Nanobody substitutions against adenosylmethionine decarboxylase

The target is adenosylmethionine decarboxylase from Candidatus Poseidoniales.

Target sequence: MANAHGVHILADYTGFFPKLDNTGEWILSLMEQVIDESTANRVHSHIEEFDGTSSPPGFAAVVLLDESHLTAHCYSEKGWLSIDCFTCGSTNPGAIIDAMHSAIQDASPGIKLEKRKTEARFTNG

Starting nanobody, numbered sequentially along the chain: QVQLQESGGGLVQAGGSLRLSCAASGSISSNSIMGWYRQAPGKEREFVATILAGGYARYADSVKGRFTISRDNAKNTVYLQMNSLKPEDTAVYYCAVIERYGGSWSSGIKYWGQGTQVTVSS

The predicted pose of the binder on its target:
């Protein structure tokens, strides 16, 4: 990852069936709390819930950070959850994803991490 | 309307322990964030700890390892177990609840308690 200006970490899960009401709202709150514990500066957050009428049931959530972002997407009926963290500054995206992983695993004990991948971004330089 | 009532404050020697409780009366959402803040004389109110409905907790650096936050969702009650207390922990401790409105996330704390005094003598 030499000469990269950004780092992007992706994590894909199956078996995401937490025993909580309003799972999307909970994920957004978790994303915000994890970010507020980190060195990142939270700028904005938003969630879109999907009820199944025009897209499969689930949600898409985003937290915008100063020069970065953290996102989550879920297909609720399938129990599929994908999260990603993209940072360009000194913020450690690995620590953010690790904190998300621990909390998600605690909330949904049957969850399985299918893929975790780190990608260099802005490598032209 | 939501009202918050703290209890459990008092005078304790350094190294001692206290357990604060805060019960919410009225209707709060199942995803409300509950927490504790504190204010020492002549200082601004500062964050101590928060907890999500699912149990994820966040702490100020100054209290990590000594304080534990927990909640009982059935009773709408949040607790703060304070161990290894120091004179620097002396403050009025406030219970707080943060709620989302209509799917939108508003900044800041929606409801505050009246506070409970914690005094740690050396």
């Amino acid at each position: 990852m030499a000469n990269a200006h950004g780092v992007h970490i992706l994590a894909d899960y199956t078996g995401f069936f937490p025993k909580l009401d309003n799972t999307g709202e909970w994920i957004l709150s978790l994303m915000e709390q994890v970010i507020d514990e980190s060195t990142a500066n939270r700028v904005h957050s938003h969630i879109e819930e999907f009820d199944g009428t025009s897209s499969p049931p689930g949600f898409a959530a985003v937290v915008l950070l100063d020069e970065s972002h953290l996102t989550a997407h879920c297909y609720s009926e399938k129990g599929w959850l994908s999260i990603d963290c993209f940072t360009c500054g000194s913020t450690n995206p690995g620590a953010i994803i690790d904190a998300m992983h621990s909390a998600i695993q605690d909330a949904s004990p049957g969850i399985k991490l299918e893929k975790r991948k780190t990608e260099a971004r802005f490598t032209n330089g | 309307q939501v009202q918050l009532q703290e209890s459990g404050g008092g005078l304790v020697q350094a190294g001692g322990s206290l357990r604060l409780s805060c019960a919410a009366s009225g209707s709060i959402s199942s995803n409300s964030i509950m927490g504790w803040y504190r204010q020492a004389p002549g200082k601004e109110r500062e964050f101590v700890a928060t907890i999500l409905a699912g149990g994820y907790a966040r702490y100020a650096d100054s209290v990590k390892g000594r304080f534990t936050i927990s909640r009982d969702n059935a009773k709408n009650t949040v607790y703060l177990q304070m161990n290894s207390l120091k004179p620097e922990d002396t403050a009025v401790y406030y219970c707080a609840v943060i709620e989302r409105y209509g799917g939108s996330w508003s900044s800041g704390i929606k409801y505050w308690g009246q506070g409970t005094q914690v005094t740690v003598s050396s």

Every structure and every effect on binding described here is a computed prediction, not a measurement.

1. Q: Any predicted binding penalty from p.Tyr56Trp? A: Yes, a penalty. In the starting design, our first template, Tyr56 of CDR2 rests against the target's helical residues Leu30, Gln33, Val34 and Ala103. The mutant cannot be placed reliably, so its contacts are unknown. Tryptophan may be too bulky for this patch.

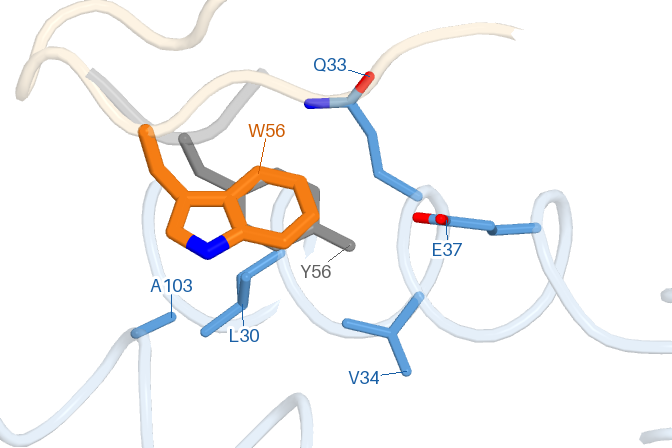
The p.Tyr56Trp site beside target Leu30, Gln33, Val34 and Ala103, with the old side chain gray, the new one orange and target residues blue. The close-ups each come from a single predicted structure, whose polar contacts are dashed; some don't hold up in repeat predictions, and the text doesn't count them.

2. Q: Can you tell me how modelled binding shifts, if at all, with p.Ile33Val, p.Glu99Leu and p.Arg100Tyr? A: It shifts downward. The template's Arg100, in CDR3, forms a salt bridge with target Glu32 and a hydrogen bond with target Ser29. Its Ile33 only grazes the target, and Glu99 makes no lasting contact. Losing the charge pair may hurt here, but the mutant's placement is uncertain and the substitutions cannot be separated.

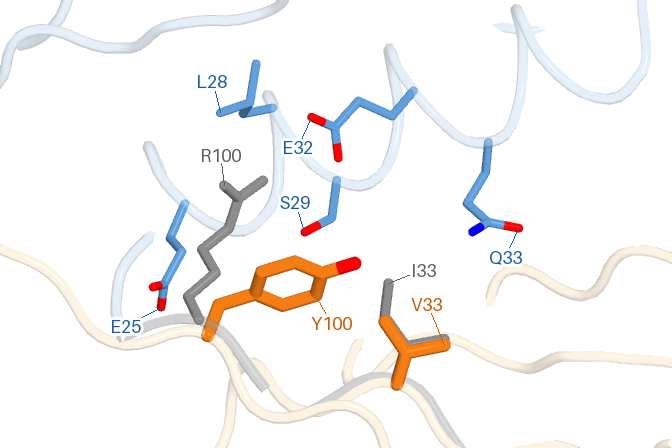
The p.Arg100Tyr and p.Ile33Val sites, superposed on the template, near target Ser29, Glu32 and Gln33.

3. Q: In your opinion, do p.Gly54Thr and p.Arg100Tyr push predicted affinity up or down? A: Down. The template's Gly54, in CDR2, just brushes target Leu20 and Trp26, and the mutant has no dependable binding position. Like the previous mutant, it gives up the Arg100 salt bridge, which casts suspicion on that substitution in this template without isolating it.

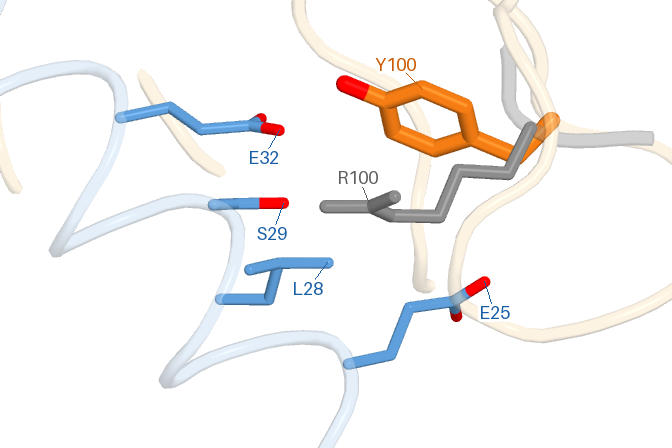
The p.Arg100Tyr site, superposed on the template, near target Glu25, Leu28, Ser29 and Glu32.

4. Q: Say whether pairing p.Ile33Pro with p.Gly54Thr raises predicted binding. A: It does, and this mutant becomes the template. Threonine supplies the hydroxyl and methyl groups that glycine lacks, and Thr54 both hydrogen-bonds to target Trp26 and packs against it. Pro33 makes only glancing contact with target Ser29 but may stiffen CDR1. Elsewhere, the binder's own Ser29 gains a hydrogen bond to target Glu25, and its Trp105 settles against target Ile47. Either substitution, or both, could be responsible.

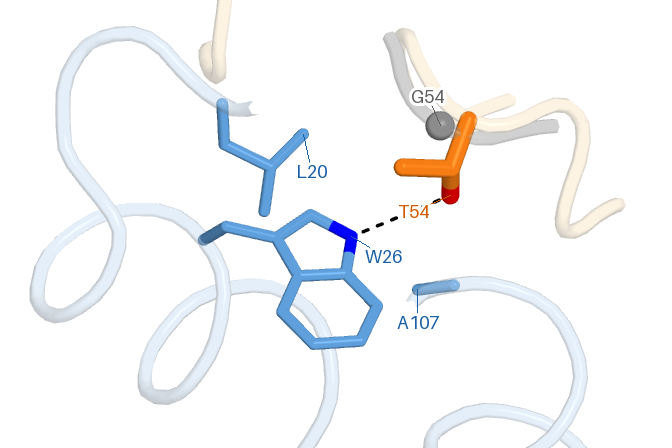
The p.Gly54Thr site near target Leu20, Trp26 and Ala107.

5. Q: Could you tell me whether p.Arg58Leu improves computed affinity? A: No, affinity drops sharply. The template's Arg58, in CDR2, hydrogen-bonds to target Gln33 and lies against the acidic Asp36 and Glu37. Leucine offers neither a hydrogen bond nor a positive charge, and the model finds no convincing complex. In this template, that polar patch seems to depend on arginine as its partner.

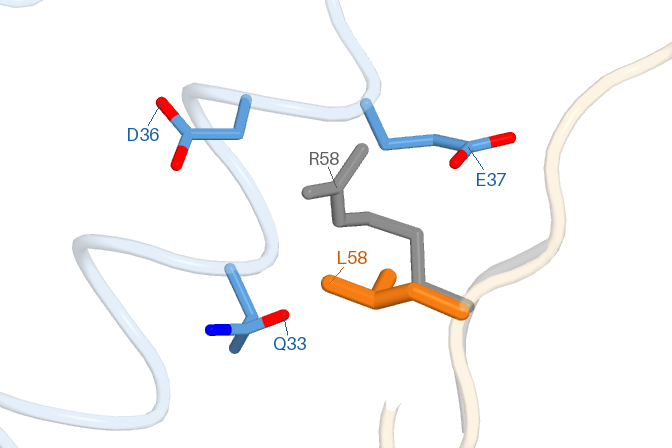
The p.Arg58Leu site, superposed on the template, near target Gln33, Asp36 and Glu37.

6. Q: Any modelled binding penalty from p.Lys110Tyr? A: Yes, there is one. The template's Lys110, in CDR3, has no consistent contact with the target, and the mutant's position is unresolved. The contacts do not explain this loss.

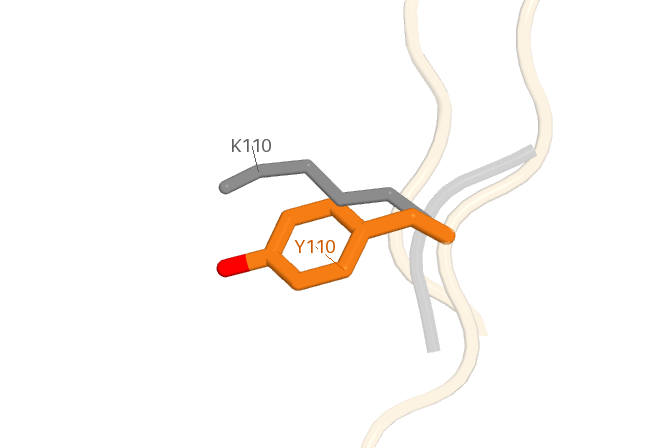
The p.Lys110Tyr site, superposed on the template, with no target residue near enough to draw.

7. Q: How does predicted binding shift, if at all, with p.Tyr59His and p.Ser104Ile? A: It shifts far downward. In the template, Tyr59 of CDR2 skims target Glu37, while Ser104 of CDR3 skims the strand residues His46 and Ile47 of the target. The mutant does not dock reliably. Such light contacts hardly account for so large a loss, and altered loop shape is only a guess.

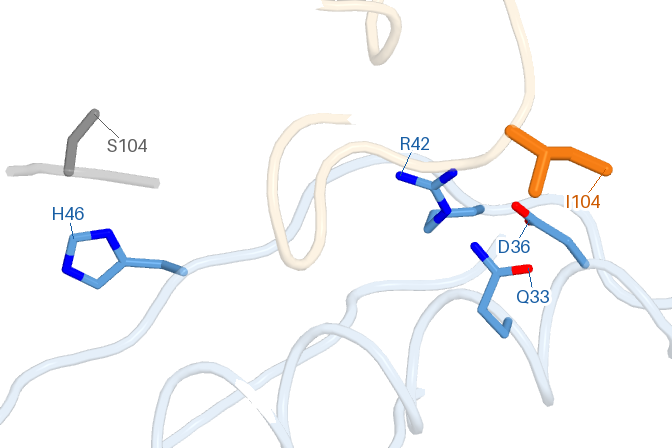
The p.Ser104Ile site, superposed on the template, with target Gln33, Asp36, Arg42 and His46.

8. Q: Would you say p.Leu52Ile, p.Tyr56Arg and p.Arg100Phe push computed affinity up or down? A: Down, by a lot. The template's Leu52, in CDR2, and Tyr56 together cover target Leu30 and Gln33, while Arg100 pairs with target Glu32. The mutant changes the branching at 52, puts a charge by a largely nonpolar patch at 56, and removes the salt bridge. Any of these could explain why no trustworthy complex emerges.

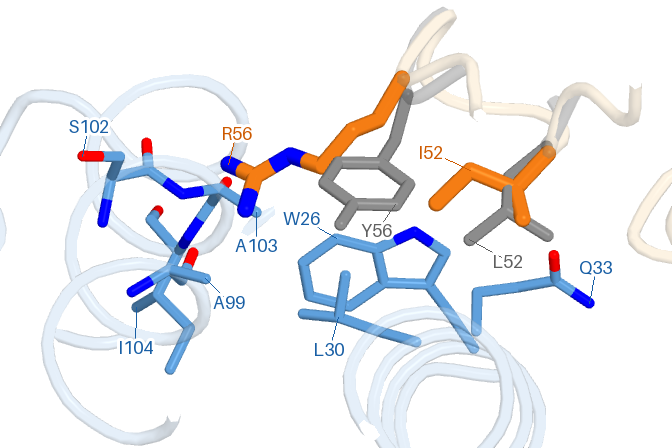
The p.Tyr56Arg and p.Leu52Ile sites, superposed on the template, near target Trp26, Leu30, Gln33 and Ala103.

9. Q: Say whether p.Thr50Ile with p.Thr54Pro raises modelled binding. A: It doesn't; it lowers it greatly. In the template's CDR2, Thr50 hydrogen-bonds to target Gln33 and Thr54 to target Trp26. Neither replacement side chain can make such a bond, and proline also constrains the backbone. The hydroxyls may matter, though we have no reliable mutant structure to apportion blame.

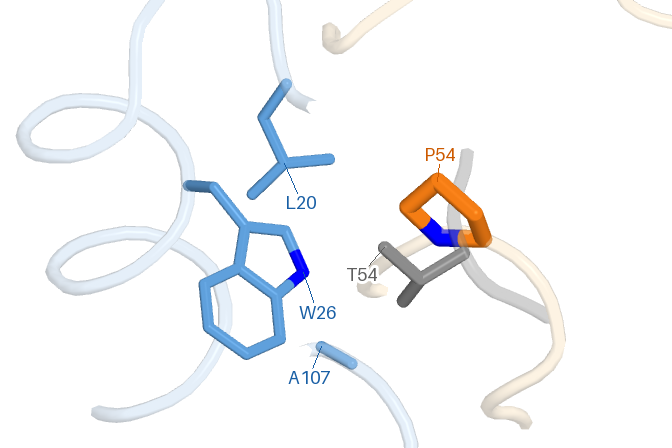
The p.Thr54Pro site, superposed on the template, near target Leu20, Trp26 and Ala107.

10. Q: Would you tell me whether p.Asn31Ile and p.Thr54Gly improve predicted affinity? A: No, affinity drops. The template's Asn31, in CDR1, hydrogen-bonds to the backbone of target Asn22 and packs against Glu25 and Trp26. Isoleucine lacks that bonding amide, and restoring glycine at 54 removes another side chain that meets target Trp26. The mutant's placement is doubtful, and either loss could contribute.

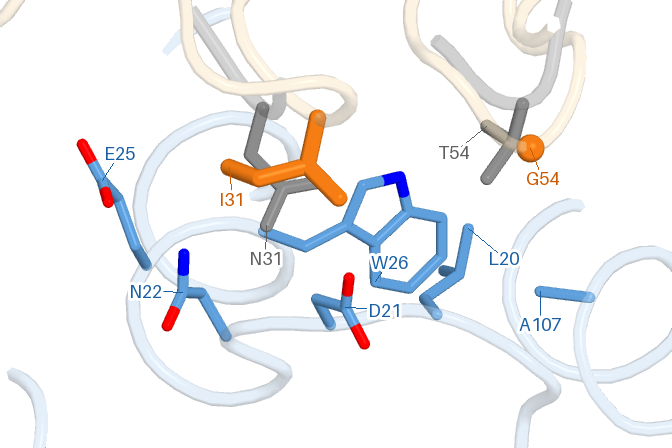
The p.Asn31Ile and p.Thr54Gly sites near target Asn22, Glu25 and Trp26.

11. Q: Any computed binding penalty from p.Pro33Val? A: Yes, a large one. The template's Pro33 scarcely reaches target Ser29, yet this lone substitution leaves the binder without a credible position. Direct contact explains little, so proline probably helps by holding CDR1 in shape.

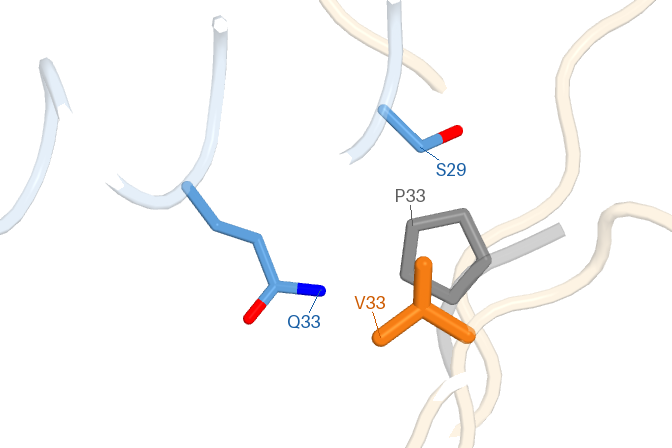
The p.Pro33Val site near target Ser29 and Gln33.

12. Q: Can you tell me which way predicted binding shifts, if at all, with p.Ser30Val and p.Arg58Asn? A: Steeply downward. The template's Ser30, in CDR1, lightly touches target Asp21, while Arg58 engages target Gln33, Asp36 and Glu37. Asparagine is polar but short and uncharged, and the mutant's arrangement is uncertain. This fits the earlier loss on removing Arg58 from this template, although Val30 may share the blame.

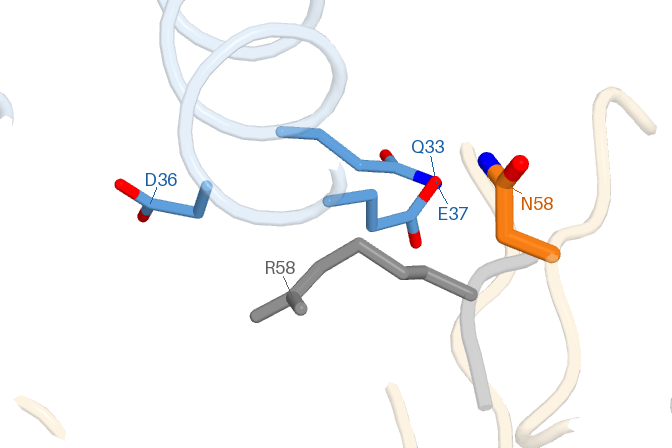
The p.Arg58Asn site near target Gln33, Asp36 and Glu37.

13. Q: What is your opinion: does p.Gly103Ser push modelled affinity up or down? A: Up, and this mutant becomes the template. In CDR3, Gly103 only grazes target Ile47, whereas Ser103 makes a backbone-to-backbone hydrogen bond with target Glu49. The binder's Ser104 also gains a hydrogen bond to target His46, and Ser106 a backbone hydrogen bond to target Ser45. Serine is less flexible than glycine and may steady the loop along this strand.

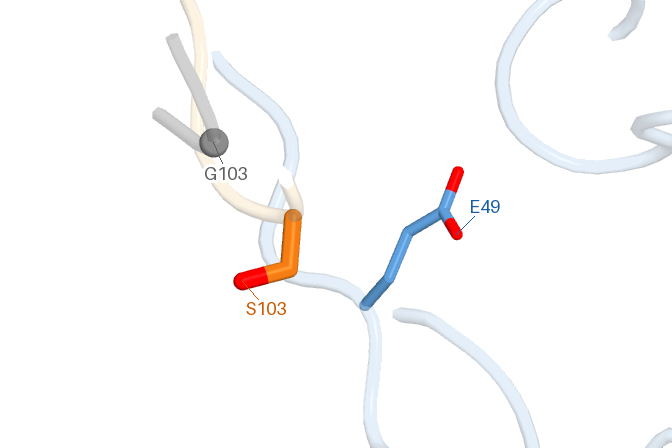
The p.Gly103Ser site, with mutant and template superposed, near target Glu49.

14. Q: Say whether combining p.Arg58Leu, p.Gly102Arg and p.Lys110Tyr raises predicted binding. A: It does, and all three enter the template. Binder position 58 gives up a hydrogen bond to target Gln33 and a salt bridge to Asp36, and instead packs against target Gln33, Val34 and Glu37. Positions 102 and 110, previously without stable contacts, now engage: Arg102 forms a salt bridge with target Glu49, and Tyr110 hydrogen-bonds to target Gln33, Asp36 and Arg42. The binder's framework residues Tyr37 and Phe47 also meet target Asp36, though its Ser29 and Ser30 lose hydrogen bonds. Leu58 and Tyr110 each hurt alone in an earlier template. Perhaps Tyr110 takes over the polar partners that Arg58 releases, but Arg102 or the inherited Ser103 could also make the difference.

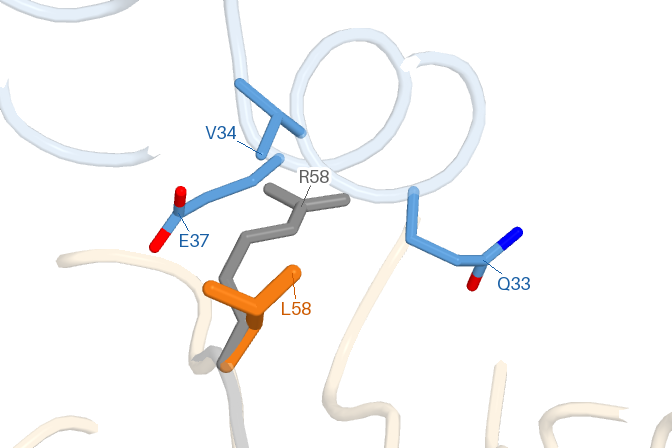
The p.Arg58Leu site, with mutant and template superposed, near target Gln33, Val34 and Glu37.

15. Q: Could you tell me whether p.Arg100Tyr with p.Trp105Gly improves computed affinity? A: Yes, affinity improves greatly, and both are kept. The binder's Arg100 has a salt bridge to target Glu32 and a hydrogen bond to target Ser29. Tyr100 instead lays its ring along the target helix at Glu25, Leu28, Ser29 and Glu32, hydrogen-bonding to the last. Gly105 loses tryptophan's packing on target Glu25, Ile47 and Glu49 but keeps the backbone hydrogen bonds to His46 and Ile47. Tyr100 appeared earlier in weaker mutants that retained Trp105, so glycine may make room for the ring, although the template has changed in other ways too.

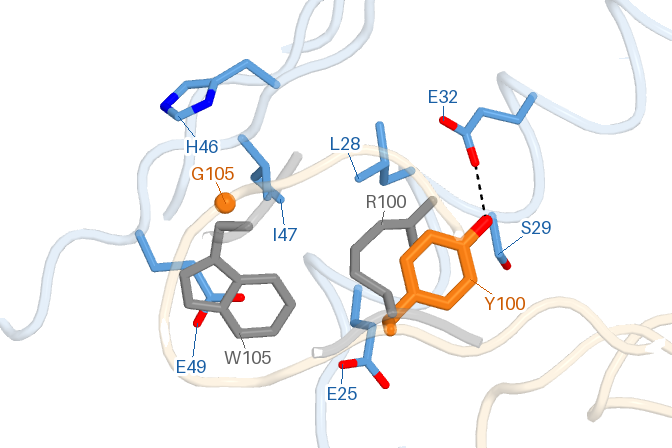
The p.Arg100Tyr and p.Trp105Gly sites near target Glu25, Leu28, Glu32, His46 and Ile47.

This last mutant is the best overall, with a confidently modelled interface and far better predicted binding than the start. It carries p.Ile33Pro, p.Gly54Thr, p.Arg58Leu, p.Arg100Tyr, p.Gly102Arg, p.Gly103Ser, p.Trp105Gly and p.Lys110Tyr.

Final sequence: QVQLQESGGGLVQAGGSLRLSCAASGSISSNSPMGWYRQAPGKEREFVATILATGYALYADSVKGRFTISRDNAKNTVYLQMNSLKPEDTAVYYCAVIEYYRSSGSSGIYYWGQGTQVTVSS

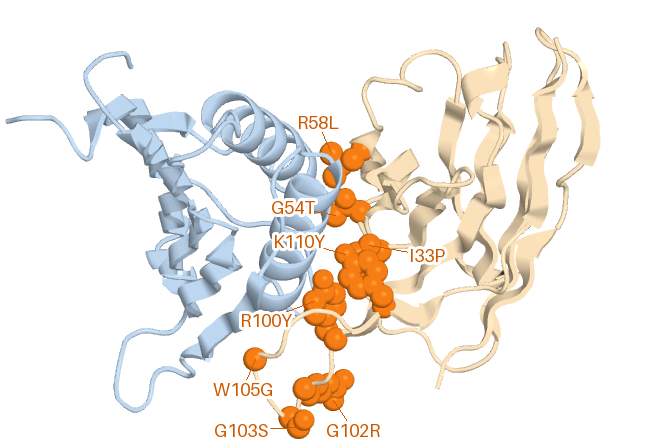
The whole final complex, with the target pale blue, the binder pale orange and side chains that differ from the start as orange spheres.

What does this target want? The predictions favor a binder that covers the target helix from Glu25 to Glu37 and hydrogen-bonds along the strand from Ser45 to Ile47. On the binder, they favor small polar side chains at Asn31, Thr50 and Thr54, proline at 33, and nonpolar or aromatic packing from Leu52 and Tyr56. Framework Tyr37 and Phe47 meet the target's acidic Asp36. In CDR3, they favor serine over glycine at 103, and tyrosines at 100 and 110 that both pack and hydrogen-bond.

Context matters: Leu58 and Tyr110 are favored only together and alongside Arg102 and Ser103, and Tyr100 only in the design with Gly105. The predictions discourage tryptophan at 56, valine at 33, removing Arg58 without another partner for target Gln33 and Asp36, and, less certainly, trading the small polar side chains for nonpolar ones.